# Changing a minibinder against an ArpU family regulator

The target is an ArpU family phage transcriptional regulator from Lentilactobacillus hilgardii.

Target sequence: MSTETINHQINQGATIKKAKQFLKEYDSWHLTTLRLRQASQIRVLSPVEEKQLAKASFECQVRQKTLDVMRETDDVSSLLADLLRWRYLCHWTVPKICQQLADKYQLGYLSERTYMRYQNHAILNFAILCPIDLLIQKN

Starting minibinder: QSAAETQKLLDKKLEAGPALIEFFVGAVREDPDLLPRLKQFHSSDVTAARLTGSREDRELAAELQRHIDAN

In silico complex, binder last:
């Protein structure tokens, strides 16, 4: 996939919508891992449950590893990765994220309007880095 | 999003490819039912890892390609 294709042939709005849903799905996969890991401490999991745990763990790790790559790209991407991790994996409120980003990256004040721009930028960059194909082409 | 930013992301994705392939191959070895999820993996990332990685990384990428080709 070339830079020209991403910048000119990708429907950014649709891509952000799909990638946002992909990130929101972390909750159900993560809850499944917690439930089944807790059960495994007191009983043997069935073969069906072992498959469910493996699938849920895989889905959690795909999201986590993509954010790790994003954090390692540069300082802007590190900020954007923190934003996504705190919002979608840690469930921090927007005001809490704004305060923490301003403190960590020495931004002074981060408005919620600026936060929304950063969030959309972060989600698009996530979709570019993710090994799962989240990119939607223009008609 | 600038062309320079996009190129930086694509370069980083290529650099991270071998580690991601190792993760995917390990997951499929533990649960073959995850293989259909790998069909959503960009084939160019697998090809790049097969060409540029260490011998172990190239072997892992070839194993993943065989899983993809088998289905």
């Amino acid at each position: 996939m070339s830079t020209e294709t991403i910048n000119h042939q990708i429907n950014q709005g649709a891509t952000i919508k799909k990638a946002k849903q992909f990130l929101k799905e972390y909750d159900s996969w993560h809850l499944t891992t917690l439930r089944l890991r807790q059960a495994s401490q007191i009983r043997v999991l069935s073969p069906v449950e072992e498959k469910q745990l493996a699938k849920a763990s895989f889905e959690c790790q795909v999201r986590q590893k993509t954010l790790d790559v994003m954090r390692e790209t540069d300082d802007v991407s590190s900020l954007l990765a923190d934003l996504l991790r705190w919002r979608y994996l840690c469930h921090w409120t927007v005001p809490k994220i704004c305060q923490q980003l301003a403190d960590k990256y020495q931004l002074g004040y981060l408005s919620e309007r600026t936060y929304m721009r950063y969030q959309n930028h972060a989600i698009l960059n996530f979709a570019i880095l993710c090994p799962i194909d989240l990119l939607i082409q223009k008609n | 999003q600038s062309a320079a930013e996009t190129q930086k992301l694509l370069d980083k994705k290529l650099e991270a490819g071998p580690a991601l392939i190792e993760f995917f191959v390990g997951a499929v070895r533990e649960d073959p039912d995850l293989l259909p999820r790998l069909k959503q993996f960009h084939s160019s990332d697998v090809t790049a890892a097969r060409l540029t990685g260490s011998r172990e990384d190239r072997e892992l990428a070839a194993e993943l390609q065989r899983h993809i080709d088998a289905n």

Every structure and outcome here is a computed prediction, with no laboratory measurement behind it.

## 1. What do K8Y, F23I and D31Y do together?

They are predicted to destabilize the complex severely, and the mutant cannot be placed reliably. Binder K8 and D31 form salt bridges with target D74 and K51, which uncharged tyrosine cannot reproduce. Binder F23 originally covers target F58, Q61, V62 and K65. No single change can be blamed.

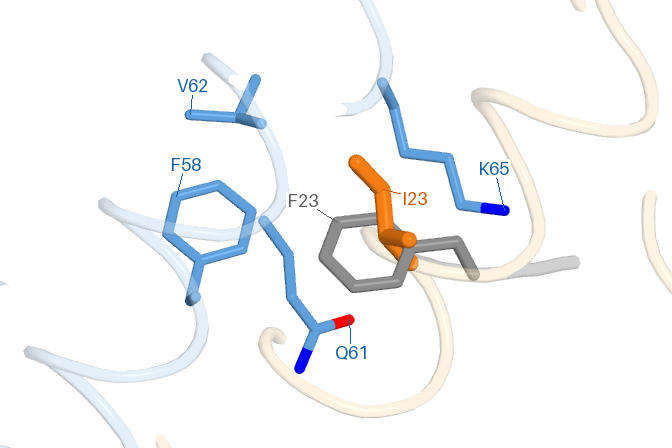
F23I near target F58, Q61, V62 and K65, with the old side chain gray, the new one orange and target residues blue. Here and below, any dashes link polar atoms that lie close in one sampled model; the text follows the consensus of the predictions, so the two can differ.

## 2. How do A16Y, H42V and S44N fare?

The mutant ranks worse, and its position is uncertain. In the starting binder, A16 rests on target V69, H42 meets target D133, and S44 grazes target M1. Tyrosine may crowd the small alanine's site, though that is not tested alone.

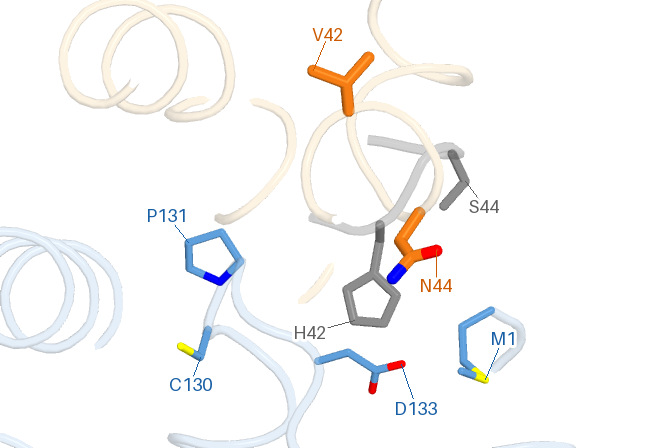
H42V and S44N overlaid on the earlier pose, with target M1, C130, P131 and D133.

## 3. What if L20Q accompanies F23I and D31Y?

The ranking hardly moves, so the starting design stays. Binder Q20 keeps target P131 but loses K65, and I23 loses target V62. Binder Y31 trades the salt bridge for packing against target K51 and A54. Since F23I and D31Y are tolerated here, suspicion for the first mutant falls on K8Y, without proof.

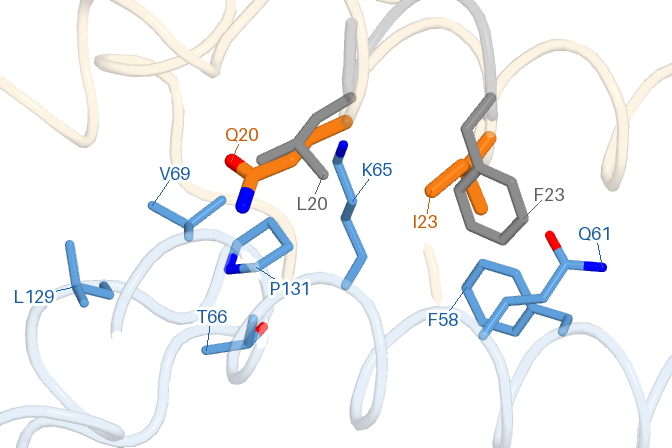
F23I and L20Q near target F58, Q61, K65, V69 and P131.

## 4. Does A3G matter?

The modelled interface is about as good as before. Either residue at this first-helix position only brushes target T3 and N7. Farther away, binder Q40 and H42 lose their contacts with target I132 and D133, at no evident cost.

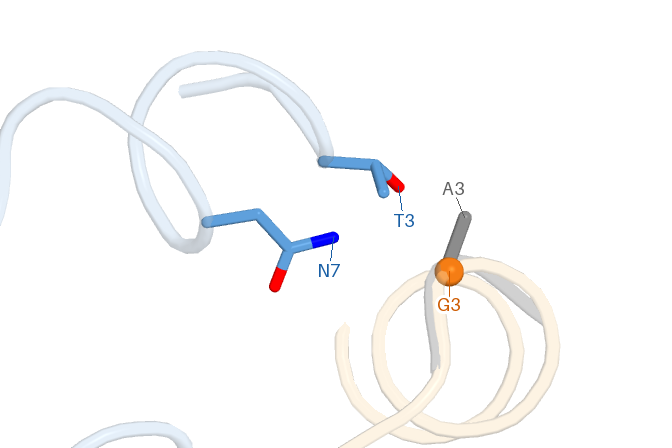
A3G beside target T3 and N7.

## 5. What comes of S2T, Q40R and H42K?

A weaker binder is expected, with no dependable pose. Binder S2 hardly reaches the target, but Q40 lies against target I132 and makes a backbone hydrogen bond with D133, which binder H42 also touches. Adding positive charges near that aspartate does not help this combination.

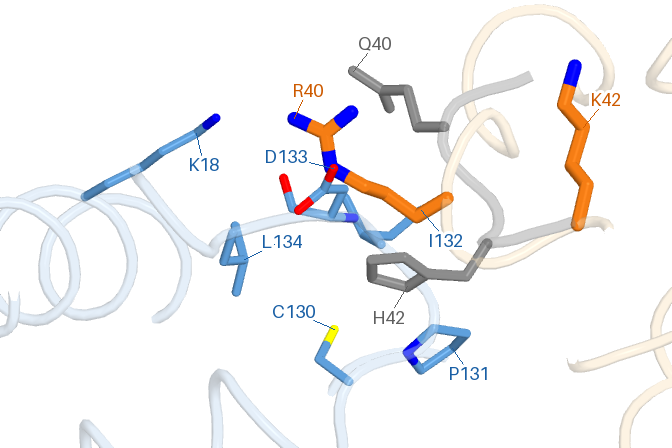
H42K and Q40R overlaid on the earlier pose, near target P131, I132 and D133.

## 6. How does the binder take K8R, K12P and H42I?

It ranks far worse, and its placement becomes unclear. Arginine preserves the charge facing target D74, while isoleucine puts a nonpolar group by target D133. Binder K12 lies against target E72 and T73 from within the first helix, so helix disruption by proline is a plausible cause.

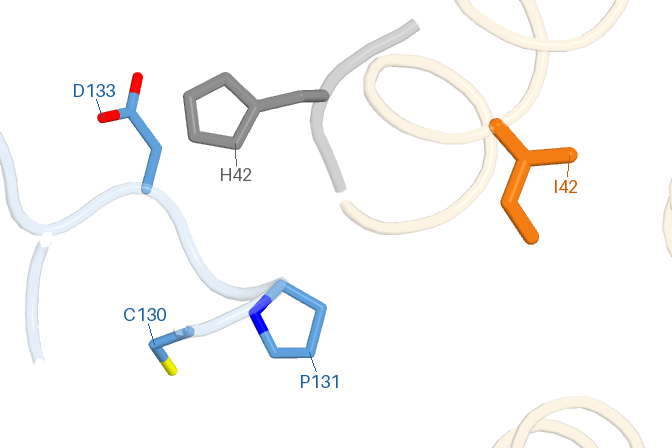
H42I overlaid on the earlier pose, with target C130, P131 and D133.

## 7. What follows from K13G, L20M and L34F?

The modelled interface deteriorates sharply, leaving no trustworthy pose. Glycine removes binder K13's hydrogen bonds to the backbone of target I128 and C130, and may loosen the helix. The leucines' sites, at target K65 and P131 and at K55 and F58, change too, so the cause is unresolved.

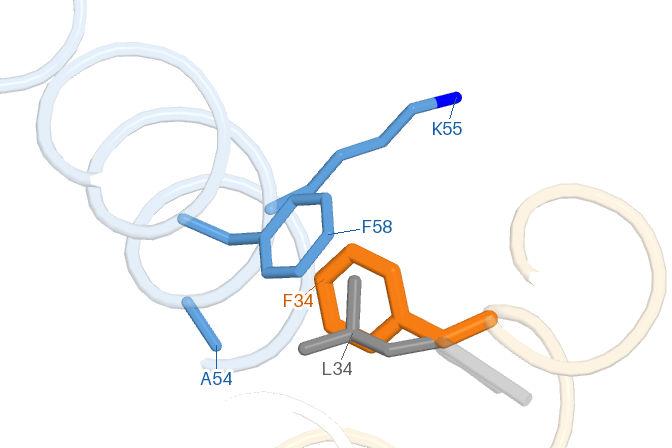
L34F beside target A54, K55 and F58.

## 8. Where do E5Y, K8Y and R37V lead?

The mutant is expected to be a much weaker binder, and no clear arrangement emerges. Three charged anchors go at once: binder E5 hydrogen-bonds to target H121 and N125, K8 pairs with target D74, and R37 pairs with target E59. Their individual costs are unknown.

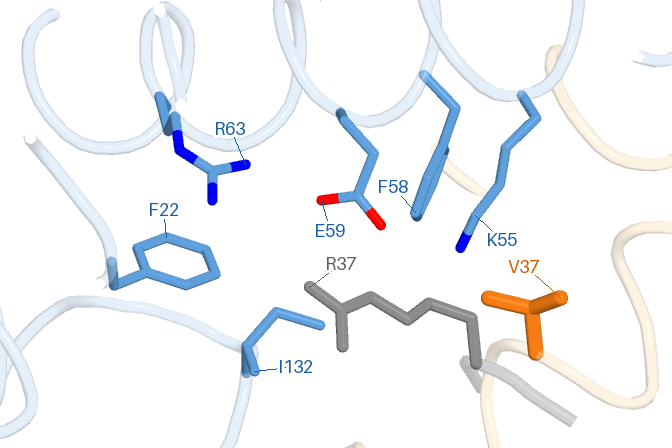
R37V near target K55, F58, E59, R63 and I132.

## 9. What does R37W do alone?

It is predicted to destabilize the complex. On the binder's second helix, arginine touches target F58 and I132 and pairs with E59, whereas tryptophan touches only K55. Binder D31 also loses target K51, and binder L34 loses F58, suggesting that the bulky ring disturbs the neighbouring loop.

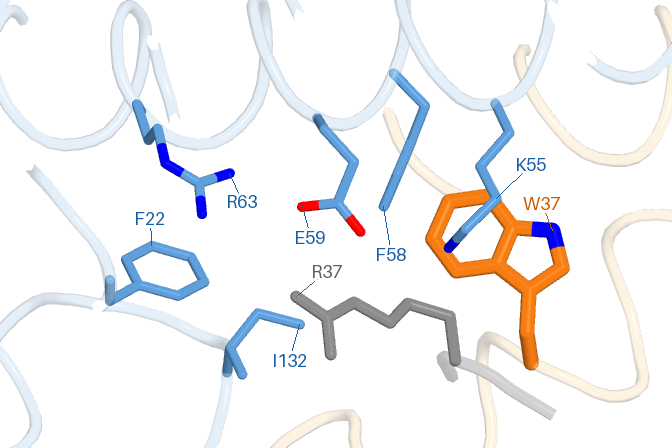
R37W near target K55, F58, E59, R63 and I132.

## 10. How does K12Y compare?

It ranks worse. Tyrosine keeps target E72 and T73, adds V69 and hydrogen-bonds to E72. However, the binder shifts: its L9 leaves target I128 and L129, and its K8 leaves T73. Those losses may outweigh the local gains.

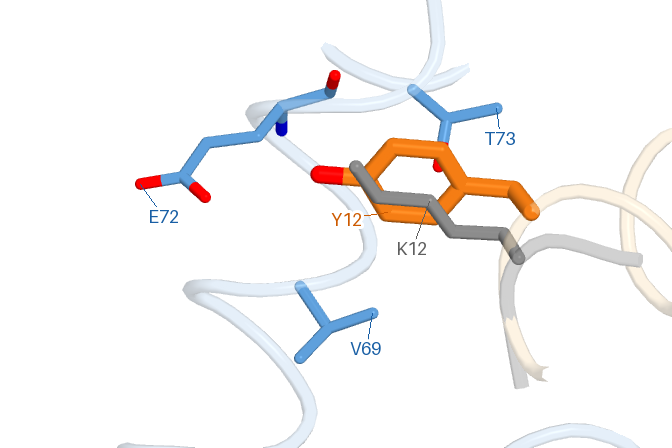
K12Y beside target V69, E72 and T73.

## 11. What is the effect of S44P?

The modelled interface deteriorates. Serine only skims target M1, and proline makes no lasting contact, so local packing explains little. Proline may distort the second helix, and the distant salt bridge between binder D31 and target K51 disappears.

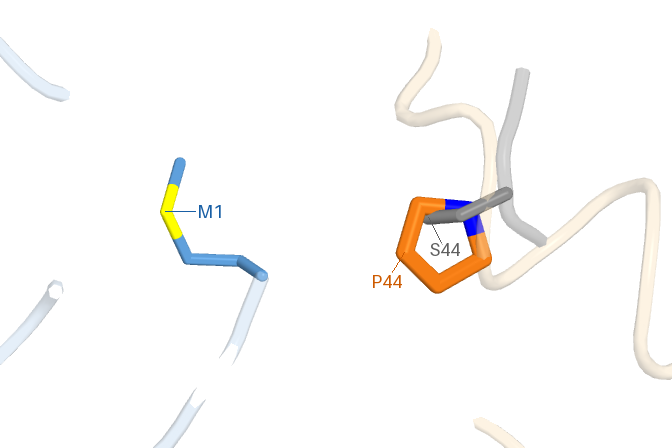
S44P with target M1.

## 12. What happens with L20W?

The mutant ranks far better and becomes the running best. Leucine, on the first helix, touches target K65 and P131, and tryptophan extends this to V62 and T66. Its broad ring probably covers more of the nonpolar surface between the target's helix and loop.

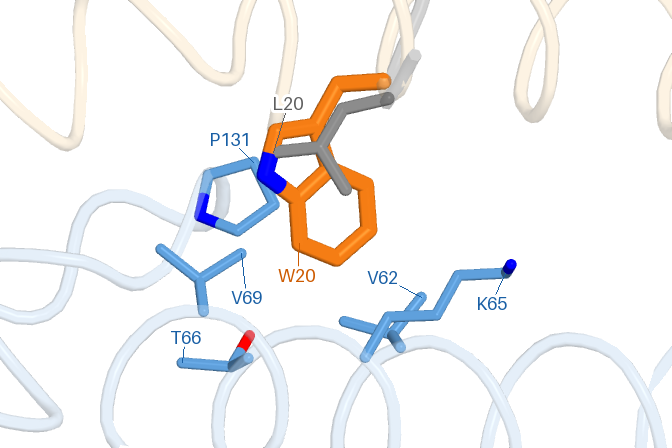
L20W among target V62, K65, T66, V69 and P131.

## 13. With W20 in place, what does R37Y do?

Predicted stability is essentially unchanged, and arginine stays. Tyrosine keeps target F58 and swaps the E59 salt bridge for a hydrogen bond and packing. It also removes a positive charge near target K55 and R63, which may balance the exchange.

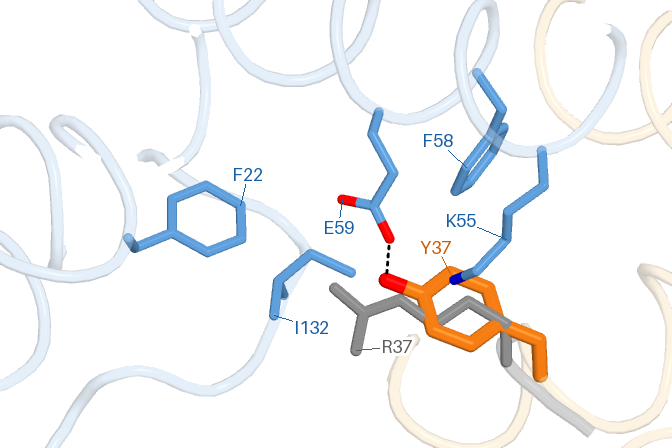
R37Y near target K55, F58, E59 and I132.

## 14. Does L34V make a difference?

It ranks about level and is not kept. The shorter loop residue loses target K55 and only grazes F58, while binder R37 gains contact with target I132. Leucine's full reach seems dispensable.

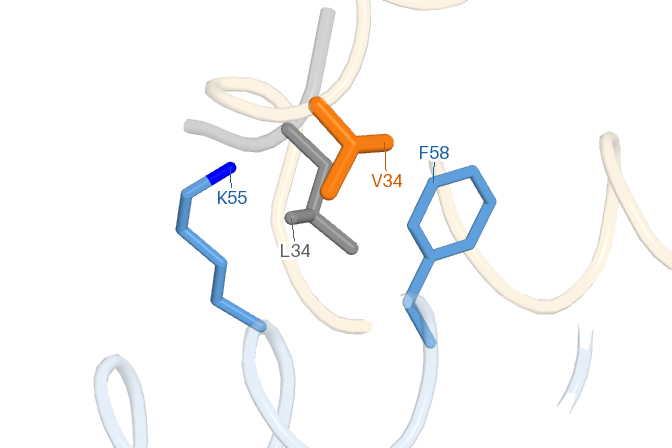
L34V beside target K55 and F58.

## 15. How do Q7R, K12P and F24N perform?

They are predicted to destabilize the complex greatly, and the pose is uncertain. In the running best, binder Q7 hydrogen-bonds to target T3, K12 pairs with target E72, and F24 sits against target F58 and P131. Both a mid-helix proline and a polar residue on that hydrophobic patch could hurt.

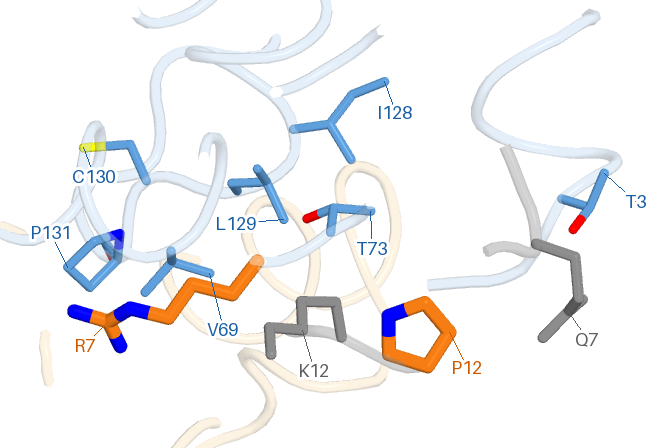
K12P and Q7R overlaid on the earlier pose, near target T3, V69, T73 and L129.

## 16. What does K12Y do alongside W20?

A much weaker binder is expected. Lysine here lies along target V69, E72 and T73 and forms a salt bridge with E72, while tyrosine retains only T73. Both backgrounds suggest that a flexible, positive side chain fits better than this ring.

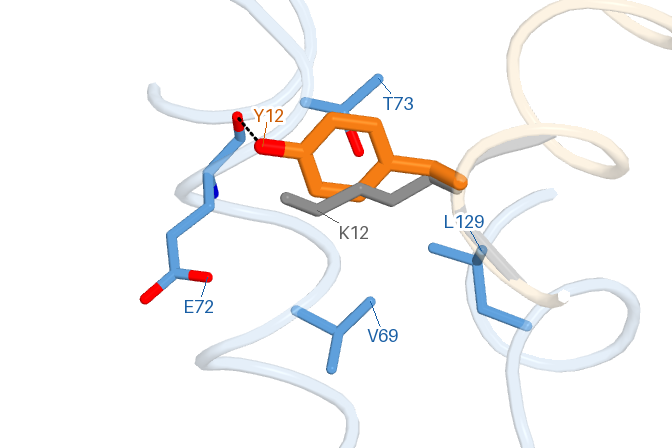
K12Y beside target V69, E72, T73 and L129.

## 17. What do R37E, F41L and D45F bring?

The modelled interface improves greatly, making this the running best. Binder E37 keeps target F58 and pairs with K55, which arginine's charge opposed, though it now sits near like-charged E59. Binder L41 loses target F58 and I132 but holds P131, adding a backbone hydrogen bond. Binder F45 has no stable contact, where aspartate touched target P131.

The binder's N-terminus also gains contacts with target N7 and L124, while its T6 and Q7 release target T3. The gain cannot be assigned to one change.

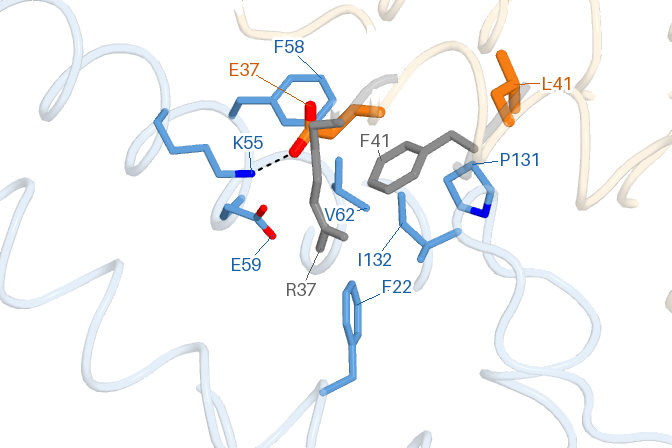
R37E and F41L near target K55, F58, E59, P131 and I132.

## 18. What results from L9V, A16R and Q40D?

The mutant ranks far worse. Binder V9 keeps target I128 and L129 but loses N125, and R16 gains a salt bridge with target E72. Binder D40 loses glutamine's hydrogen bond to target D133 and puts a like charge beside it. Repulsion and reduced packing may outweigh the new bridge.

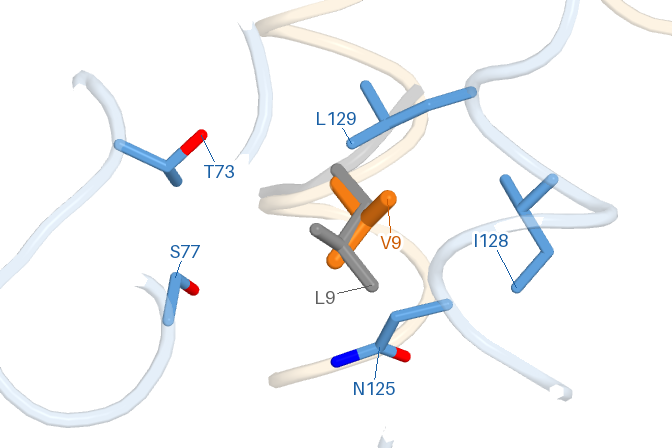
L9V near target T73, S77, N125, I128 and L129.

## 19. Where does W20I leave the design?

Predicted binding is much the same, and tryptophan stays. Isoleucine keeps target P131 but loses K65 and T66. The contacts do not explain why this costs so little, but tryptophan appears replaceable in this background.

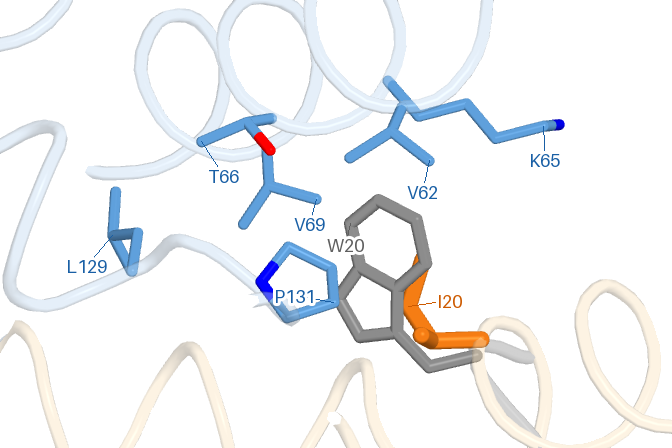
W20I among target V62, K65, T66, V69 and P131.

## Which design comes out on top?

Mutant 17 does, carrying L20W, R37E, F41L and D45F. It ranks far better than the start, with a confidently predicted interface.

Final minibinder: QSAAETQKLLDKKLEAGPAWIEFFVGAVREDPDLLPELKQLHSSFVTAARLTGSREDRELAAELQRHIDAN

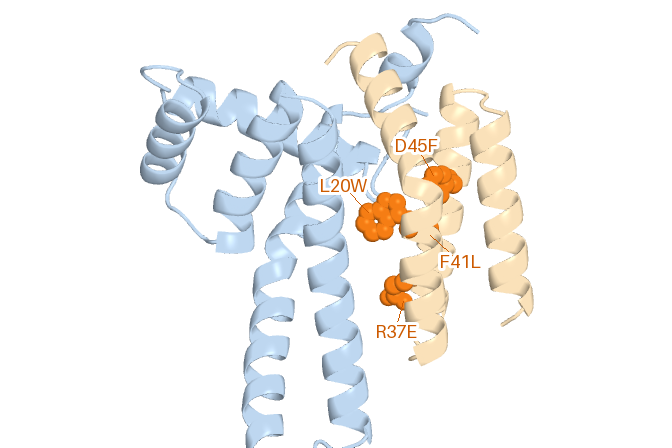
The final complex, with the target pale blue, the binder pale orange and changed side chains as orange spheres.

## What does this target want from a binder?

The predictions favor a hydrophobic face on the first helix: binder L9 and L10 at target I128, A16 at V69, and F23 and F24 around F58. Tryptophan at binder position 20, over target P131, gives the only gain from a single change, although isoleucine later does about as well.

Polar contacts surround this face in the best model. Binder E5 meets target H121 and N125, K8 meets D74, K13 meets the C130 backbone, and D31 and D33 meet K51. On the second helix, the favored set is E37 by target K55, L41 on P131, and F45, while uncharged Q40, S43 and T47 hydrogen-bond to target D133. Most of these are not tested individually.

The predictions favor keeping lysine over tyrosine at binder position 12, and avoiding tryptophan at 37 and proline in the helices. Less certainly, they argue against removing K8 or K13, or placing an acid beside target D133.